# Mutating a nanobody against a DNA repair protein-like protein

Target, a DNA repair protein-like protein: MNSLTERKIQQLLGKKLFLRKICIPNVLMWRPHNTEYEADFIYFDLKTRYVTEVEIKTSIEDFRRDFKKNHQHDNCNIKYLYYAIPIEVYALNKTEVLDAIGNNGLILITYKVRKDGAIIEQVDFKKRAKARKGTIPLNQNKLEYFMKIGCMKWVNR

Starting nanobody, numbered sequentially: EVQLQASGGGFVQPGGSLRLSCAASGATLYLVFAGWFRQAPGKEREFVSAINLINPDRHYYADSVKGRFTISRDNSKNTVYLQMNSLRAEDTATYYCAWLDPRYDPDDFRYWGQGTQVTVSS

Here is the predicted structure of the unmutated complex.
């Protein structure tokens, strides 16, 4: 039985979103002052071209570490930020998680039972992120770059 | 519906061991996460341990019990166990099992057992 990993969560997110969104795992994002950070997962659509970032945490300890660094997630194209965590991490730490994420959104990695009785993992958007102010949509060059990088990131997994 | 039966509590001297069991019966197909909580008189209920029944490598312990308690499940996934070693007076409490059903709001565990008393005293 496969444990729940960042890679598995990225696959679940991609499967949920691929019909309507361009999805990219493990992608470098630009920051002020010509620095970069690696986003766990981003998605956007071709209409609005605003980016949503998803930060993936598989444990409460990993979640807590993220909030000790507040210099990340500041790319100018990111309109929404979500945290994706397993349902049990949320269930055991509800108040702490909701307080820490503030106006950002929450995705739960949960379960569904299929018609044949099999239990499968799925994603559920539990809390809607509020729009971050001062963000801009991807320009054409950035859009083309991300579309090319997106293909490579899924192939090289 | 789902019925939970917790058992295995008792009276034990400090340093002793007990093994708690929680058996789920009824409509158990959707039960994916099980936990143990405890409540001492005059105190709020607190988390002890939990296990993901689908991915049992995902298990959890309160800091106060790490290294002393071990959670596990049987092959059927309908019973969870809490092996409690090196028991101390402060472990004295009523121990409750609770199970999460993902069809319902994850803010609360949906099903709770009646509890089993653990008393650690000389």
């Amino acid at each position: 039985m496969n444990s729940l990993t960042e890679r598995k969560i990225q696959q679940l997110l991609g499967k949920k979103l691929f019909l309507r969104k361009i999805c990219i795992p493990n992608v470098l994002m630009w920051r002020p002052h010509n620095t970069e950070y690696e986003a766990d997962f981003i998605y956007f659509d071709l209409k609005t071209r605003y980016v949503t970032e998803v930060e993936i945490k598989t444990s409460i300890e990993d979640f807590r570490r993220d909030f000790k660094k507040n210099h990340q997630h500041d790319n100018c194209n990111i309109k929404y930020l979500y945290y994706a965590i397993p349902i049990e991490v949320y269930a055991l730490n509800k108040t702490e998680v909701l307080d820490a994420i503030g106006n950002n959104g929450l995705i739960l990695i949960t379960y569904k039972v299929r018609k044949d009785g099999a239990i499968i993992e799925q994603v559920d958007f539990k809390k809607r992120a509020k729009a971050r102010k001062g963000t801009i949509p991807l320009n054409q060059n950035k859009l083309e770059y991300f579309m090319k990088i997106g293909c490579m990131k899924w192939v090289n997994r | 519906e789902v019925q939970l039966q917790a058992s295995g509590g008792g009276f034990v001297q400090p340093g002793g061991s007990l093994r708690l069991s929680c058996a789920a019966s009824g409509a158990t197909l959707y039960l994916v996460f099980a936990g143990w909580f405890r409540q001492a008189p005059g105190k709020e209920r607190e988390f002890v341990s939990a296990i993901n029944l689908i991915n049992p490598d995902r298990h959890y312990y309160a800091d106060s019990v790490k290294g002393r308690f071990t959670i596990s499940r049987d092959n059927s996934k309908n019973t969870v166990y809490l092996q409690m070693n090196s028991l101390r007076a402060e472990d004295t409490a009523t121990y409750y099992c609770a199970w999460l059903d993902p069809r319902y709001d994850p803010d609360d565990f949906r099903y709770w057992g009646q509890g089993t008393q653990v008393t650690v005293s000389s």

All structures and binding effects here were computed, and confirming them would take experiments.

## Step 1: L29->Y, Y30->D

L29->Y with Y30->D was evaluated against the starting template, and the predicted effect on binding was strongly unfavorable. Both original CDR1 residues rested on target V113. Aspartate may have suited that nonpolar spot poorly, but the variant could not be placed reliably.

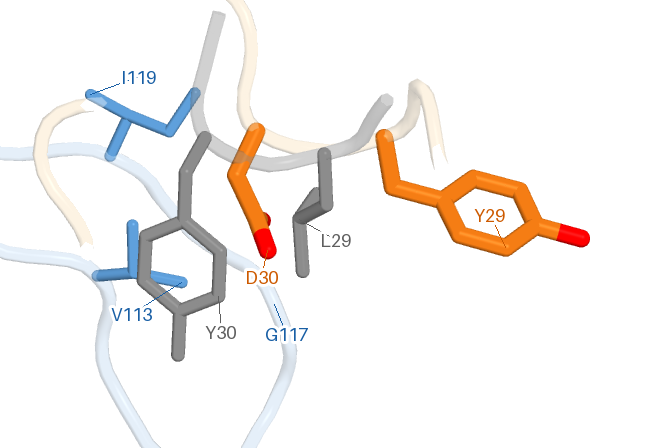
L29->Y and Y30->D near target V113, G117 and I119, with old side chains gray, new ones orange and target residues blue. Dashes in these pictures mark polar contacts in a single prediction; the text follows the consensus of the predictions, so the two can differ.

## Step 2: Y30->W, F33->P

With Y30->W and F33->P, the binder was predicted to bind much less strongly. Y30 had touched target V113, and F33 target E88 and L92. No dependable pose emerged; proline could have distorted CDR1, or tryptophan crowded it.

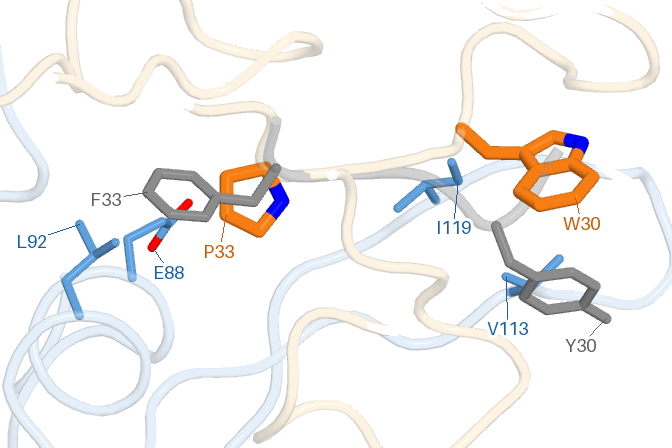
F33->P and Y30->W near target E88, L92, V113 and I119.

## Step 3: N52->V, P106->S

N52->V with P106->S was expected to weaken binding greatly. In CDR2, valine still touched target E88 and Y111 but could not reproduce asparagine's hydrogen bonds to them. In CDR3, proline had lain against target I87 and Y90, whereas serine only grazed I87. Binder D105 also lost its salt bridge to target K126.

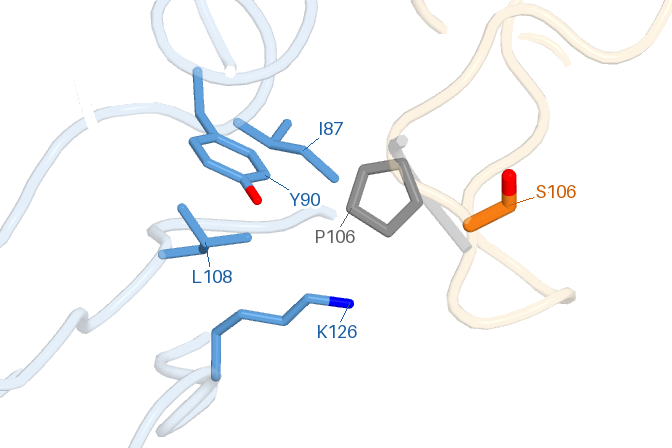
P106->S near target I87, Y90, L108 and K126.

## Step 4: R58->K, D105->Y, P106->L, F109->Y

Introduced into the template, R58->K, D105->Y, P106->L and F109->Y produced a large predicted loss in binding. R58 and D105 had formed salt bridges with target E88 and K126, respectively, while P106 and F109 supplied nonpolar packing. Without a reliable pose, the cause remained unresolved.

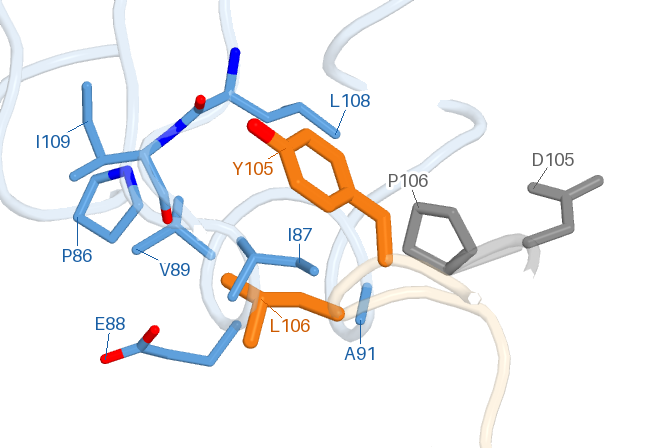
P106->L and D105->Y overlaid on the template's pose, near target I87, E88, A91 and L108.

## Step 5: I54->L, D105->M

Compared with the template, I54->L with D105->M gave looser modelled binding. Leucine kept the contacts with target Y111 and I119 and added M1, but methionine gave up the salt bridge to target K126 and found no stable partner. Gains elsewhere, including a bridge from binder K66 to target E61, apparently did not compensate.

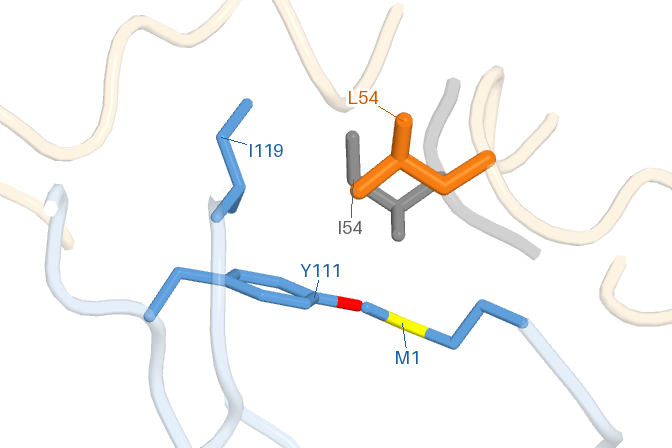
I54->L near target M1, Y111 and I119.

## Step 6: F33->Y, L100->Y

For F33->Y with L100->Y, the computed call was sharply weakened binding. F33 had sat against target E88 and L92, and L100 against target I87. The larger, more polar tyrosines may have fitted badly, though no trustworthy pose was available to check.

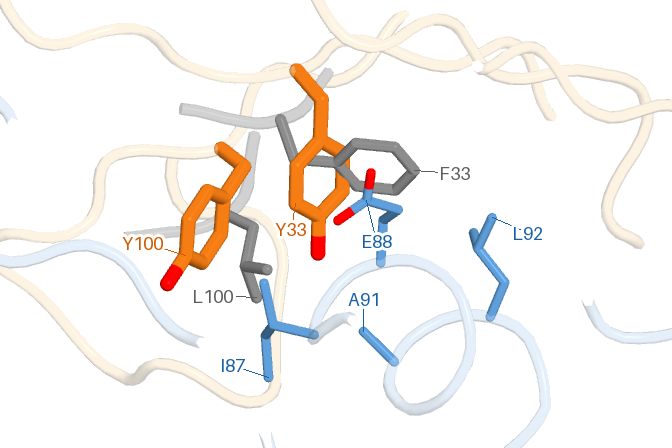
F33->Y and L100->Y near target I87, E88, A91 and L92.

## Step 7: D107->N, F109->L

D107->N with F109->L received an unfavorable binding prediction. Neutral N107 stayed beside target K94 but lost the salt bridge to K126 and hydrogen bond to Y90. The smaller L109 no longer reached target L92. Either loss could have loosened CDR3.

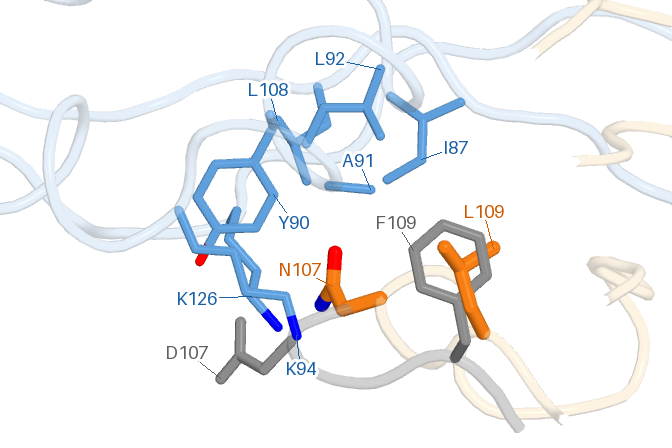
D107->N and F109->L near target Y90, L92, K94 and K126.

## Step 8: V32->A, F33->Y, N52->E, N55->L

Carrying V32->A, F33->Y, N52->E and N55->L, the binder was predicted to bind far less strongly. Its placement was uncertain. Both asparagines had hydrogen-bonded to target Y111, and N52 also to target E88, which would plausibly repel an incoming glutamate.

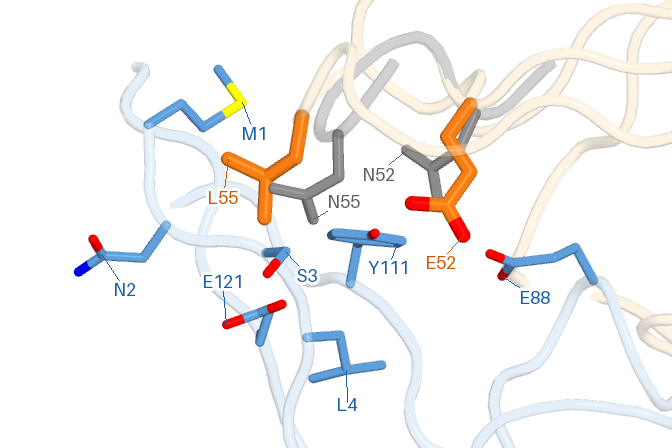
N55->L and N52->E overlaid on the template's pose, near target L4, E88, Y111 and E121.

## Step 9: F33->Y, I54->M

F33->Y with I54->M was expected to weaken binding severely. One added a hydroxyl near target E88 and L92; the other replaced a branched side chain on target Y111 and I119 with a flexible one. As with earlier Y33 variants, no clear pose formed, casting suspicion on that tyrosine without isolating it.

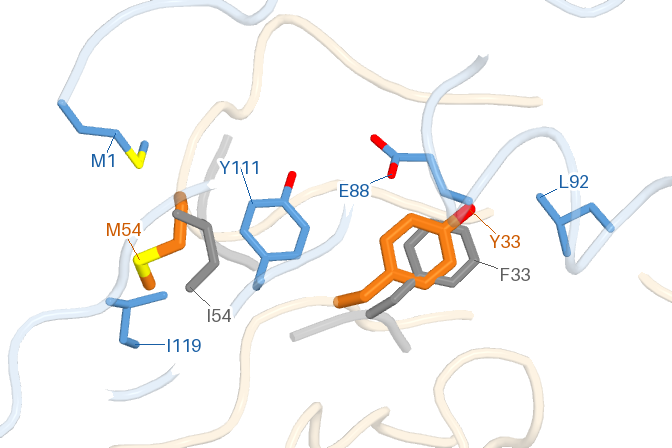
I54->M and F33->Y near target E88, L92, Y111 and I119.

## Step 10: I54->T, D107->H

Putting I54->T and D107->H into the template caused a steep drop in predicted binding. The pose was unresolved, but threonine presumably offered target Y111 and I119 less nonpolar surface, and histidine lacked the negative charge that had paired with target K126.

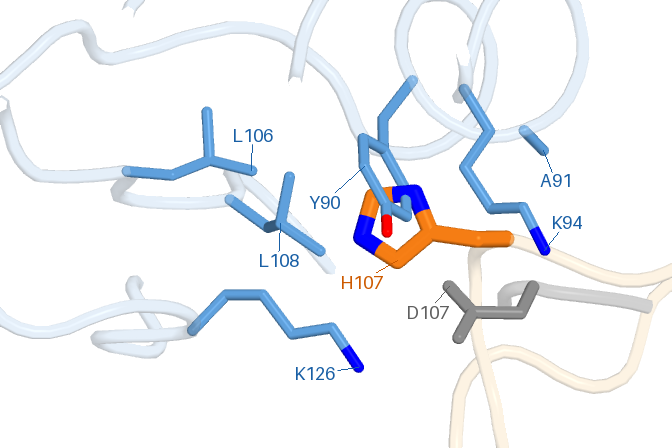
D107->H overlaid on the template's pose, near target Y90, K94 and K126.

## Step 11: V32->L, N55->D, R58->Q, D105->M

V32->L, N55->D, R58->Q and D105->M gave much looser modelled binding than the template, still the starting design. The first two altered residues touching target Y111; the others removed charges paired with target E88 and K126. Those salt bridges may have mattered, but the variant had no credible pose to inspect.

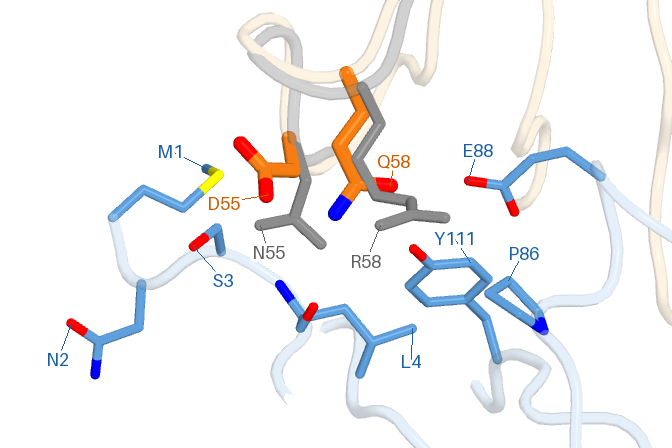
R58->Q and N55->D overlaid on the template's pose, near target L4, P86, E88 and Y111.

## Step 12: N55->Y, D108->E

For N55->Y with D108->E, the computed call was improved binding, and this variant became the template. N55 had hydrogen-bonded to target Y111. Tyrosine spread across target N2, S3, L4, Y111 and E121 and hydrogen-bonded to E121, while binder D57 gained a hydrogen bond to target S3. Neither residue at position 108 made a lasting contact here, so the ring's reach was the likelier explanation, although it was not tested alone.

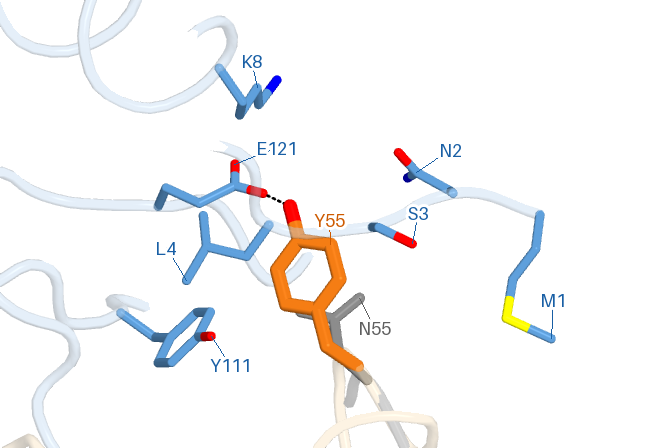
N55->Y near target N2, S3, L4, Y111 and E121.

## Step 13: Y30->G, F33->V

Y30->G with F33->V drew a favorable binding prediction, and both were carried forward. Glycine only brushed target V113, where tyrosine had packed, and valine kept target E88 but lost L92. Meanwhile, binder Y60 gained target V89, and binder R103 gained target V113. A slimmer CDR1 may have let these other residues settle closer.

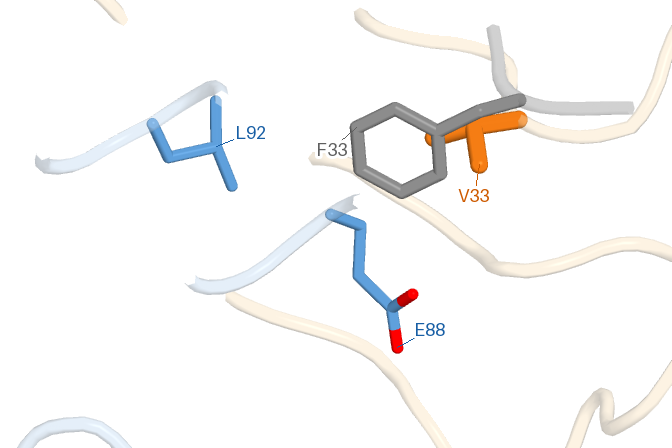
F33->V near target E88 and L92.

## Step 14: Y55->L, F109->Y

With Y55->L and F109->Y, the binder was predicted to bind much less strongly. It adopted a different pose: position 55 left the target's N-terminus and E121 for I87, and position 109 moved from target L92 to I119. Losing the ring and hydroxyl of Y55 may have removed an anchor.

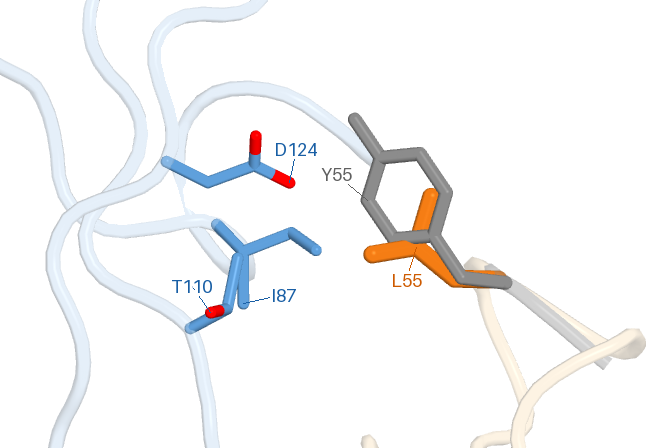
Y55->L near target I87, T110 and D124, with the old binder overlaid on the new pose.

## Step 15: L29->R, G30->Y, Y55->N, E108->D

L29->R, G30->Y, Y55->N and E108->D were expected to weaken binding. R29 left target V113, while Y30 regained it. N55 hydrogen-bonded to target Y111 and E121 but lacked tyrosine's packing, and binder D57 lost target S3. Position 108, which by now bridged to target K94 in the template, kept that bridge. The lost packing plausibly contributed to the decline.

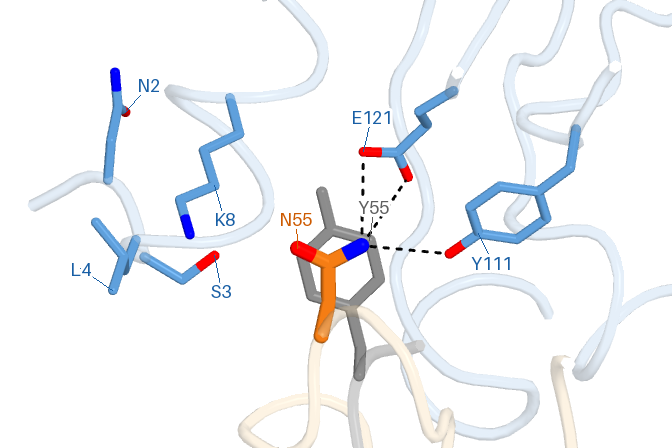
Y55->N near target N2, S3, L4, Y111 and E121.

## Step 16: G30->R, I54->V

Introducing G30->R and I54->V produced about no net change in predicted binding, so the template stayed. R30 picked up target V113 as binder L29 released it, and the shorter V54 held target Y111 but not I119. These exchanges seemed to balance.

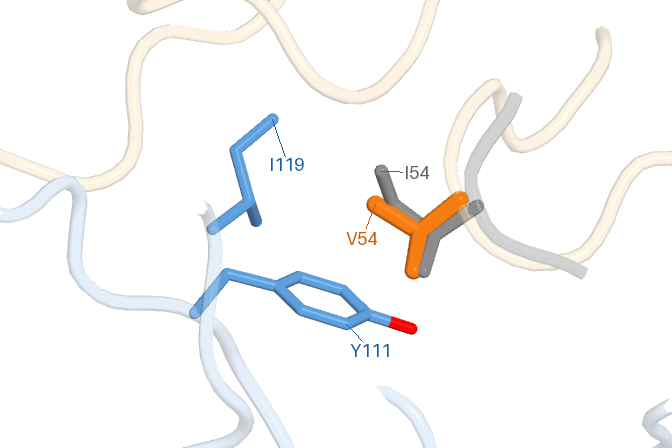
I54->V near target Y111 and I119.

## Step 17: V32->I, L100->I, P102->A, D107->E

V32->I, L100->I, P102->A and D107->E gave tighter modelled binding than the template, and all were retained. I32 kept target Y111 and I119, A102 kept target Y111, and I100 left target I87 to skim A91. The longer E107 preserved the salt bridge to target K126 and added packing on L108 and K126, though it lost the bridge to target K94 and approached the like-charged D124. Its reach may have helped, but the mutations' effects could not be separated.

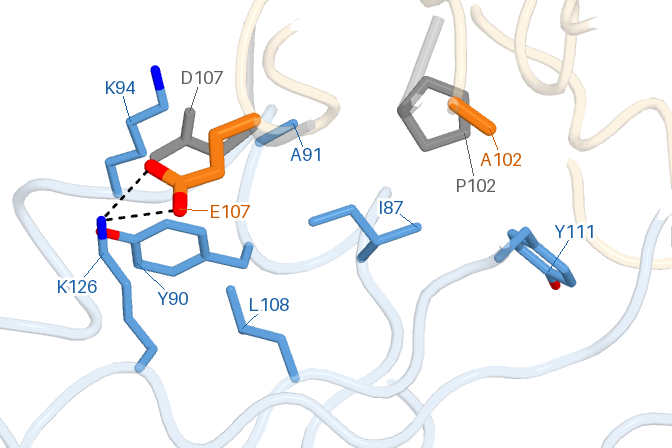
D107->E and P102->A near target Y90, K94, L108, Y111 and K126.

## Step 18: I32->E, I54->T, R103->V, F109->Y

For I32->E, I54->T, R103->V and F109->Y, the computed call was greatly weakened binding. No reliable pose was found. Both isoleucines had covered target Y111 and I119, a patch probably ill suited to charged or polar replacements. The other mutations altered the partners of target V113 and L92.

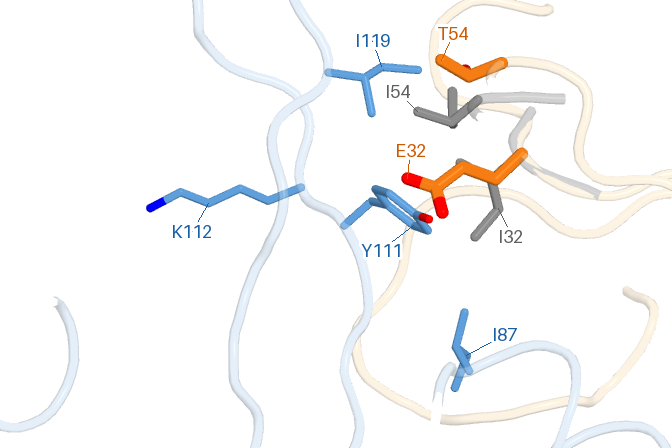
I32->E and I54->T overlaid on the template's pose, near target I87, Y111, K112 and I119.

## The resulting design

The best design came from step 17, with a confidently modelled interface and far better predicted binding than the start. It carried Y30->G, V32->I, F33->V, N55->Y, L100->I, P102->A, D107->E and D108->E.

Final sequence: EVQLQASGGGFVQPGGSLRLSCAASGATLGLIVAGWFRQAPGKEREFVSAINLIYPDRHYYADSVKGRFTISRDNSKNTVYLQMNSLRAEDTATYYCAWIDARYDPEEFRYWGQGTQVTVSS

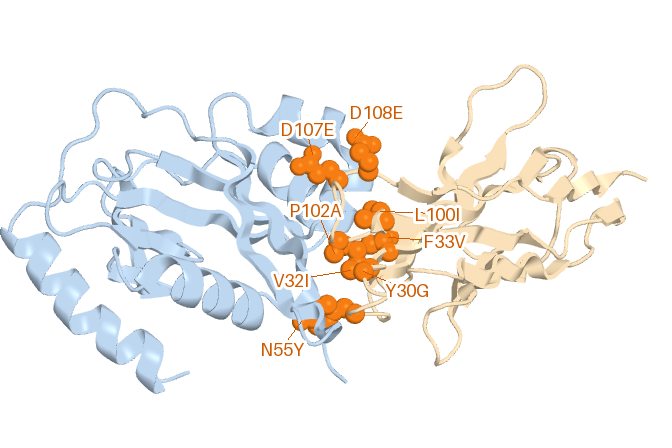
The final complex, with the target pale blue, the binder pale orange and mutated side chains as orange spheres.

## What this target wants from a binder

The predictions favored branched nonpolar residues at binder positions 32 and 54, against target Y111 and I119, and tyrosine at 55, reaching the target's N-terminus and E121. Around target E88, the best designs kept hydrogen bonds from binder N52 and Y60 and a salt bridge from R58. In CDR3, they had acidic residues at 107 and 108 facing target K126 and K94, and phenylalanine at 109 on target L92. Binder positions 30 and 33 did not need aromatic rings.

The predictions disfavored variants that removed those charges or the hydrogen bonds of N52, made positions 32 or 54 polar, replaced Y55, or put tyrosine at 33 or 109. Because mutations always came in groups, each of these preferences remained an inference.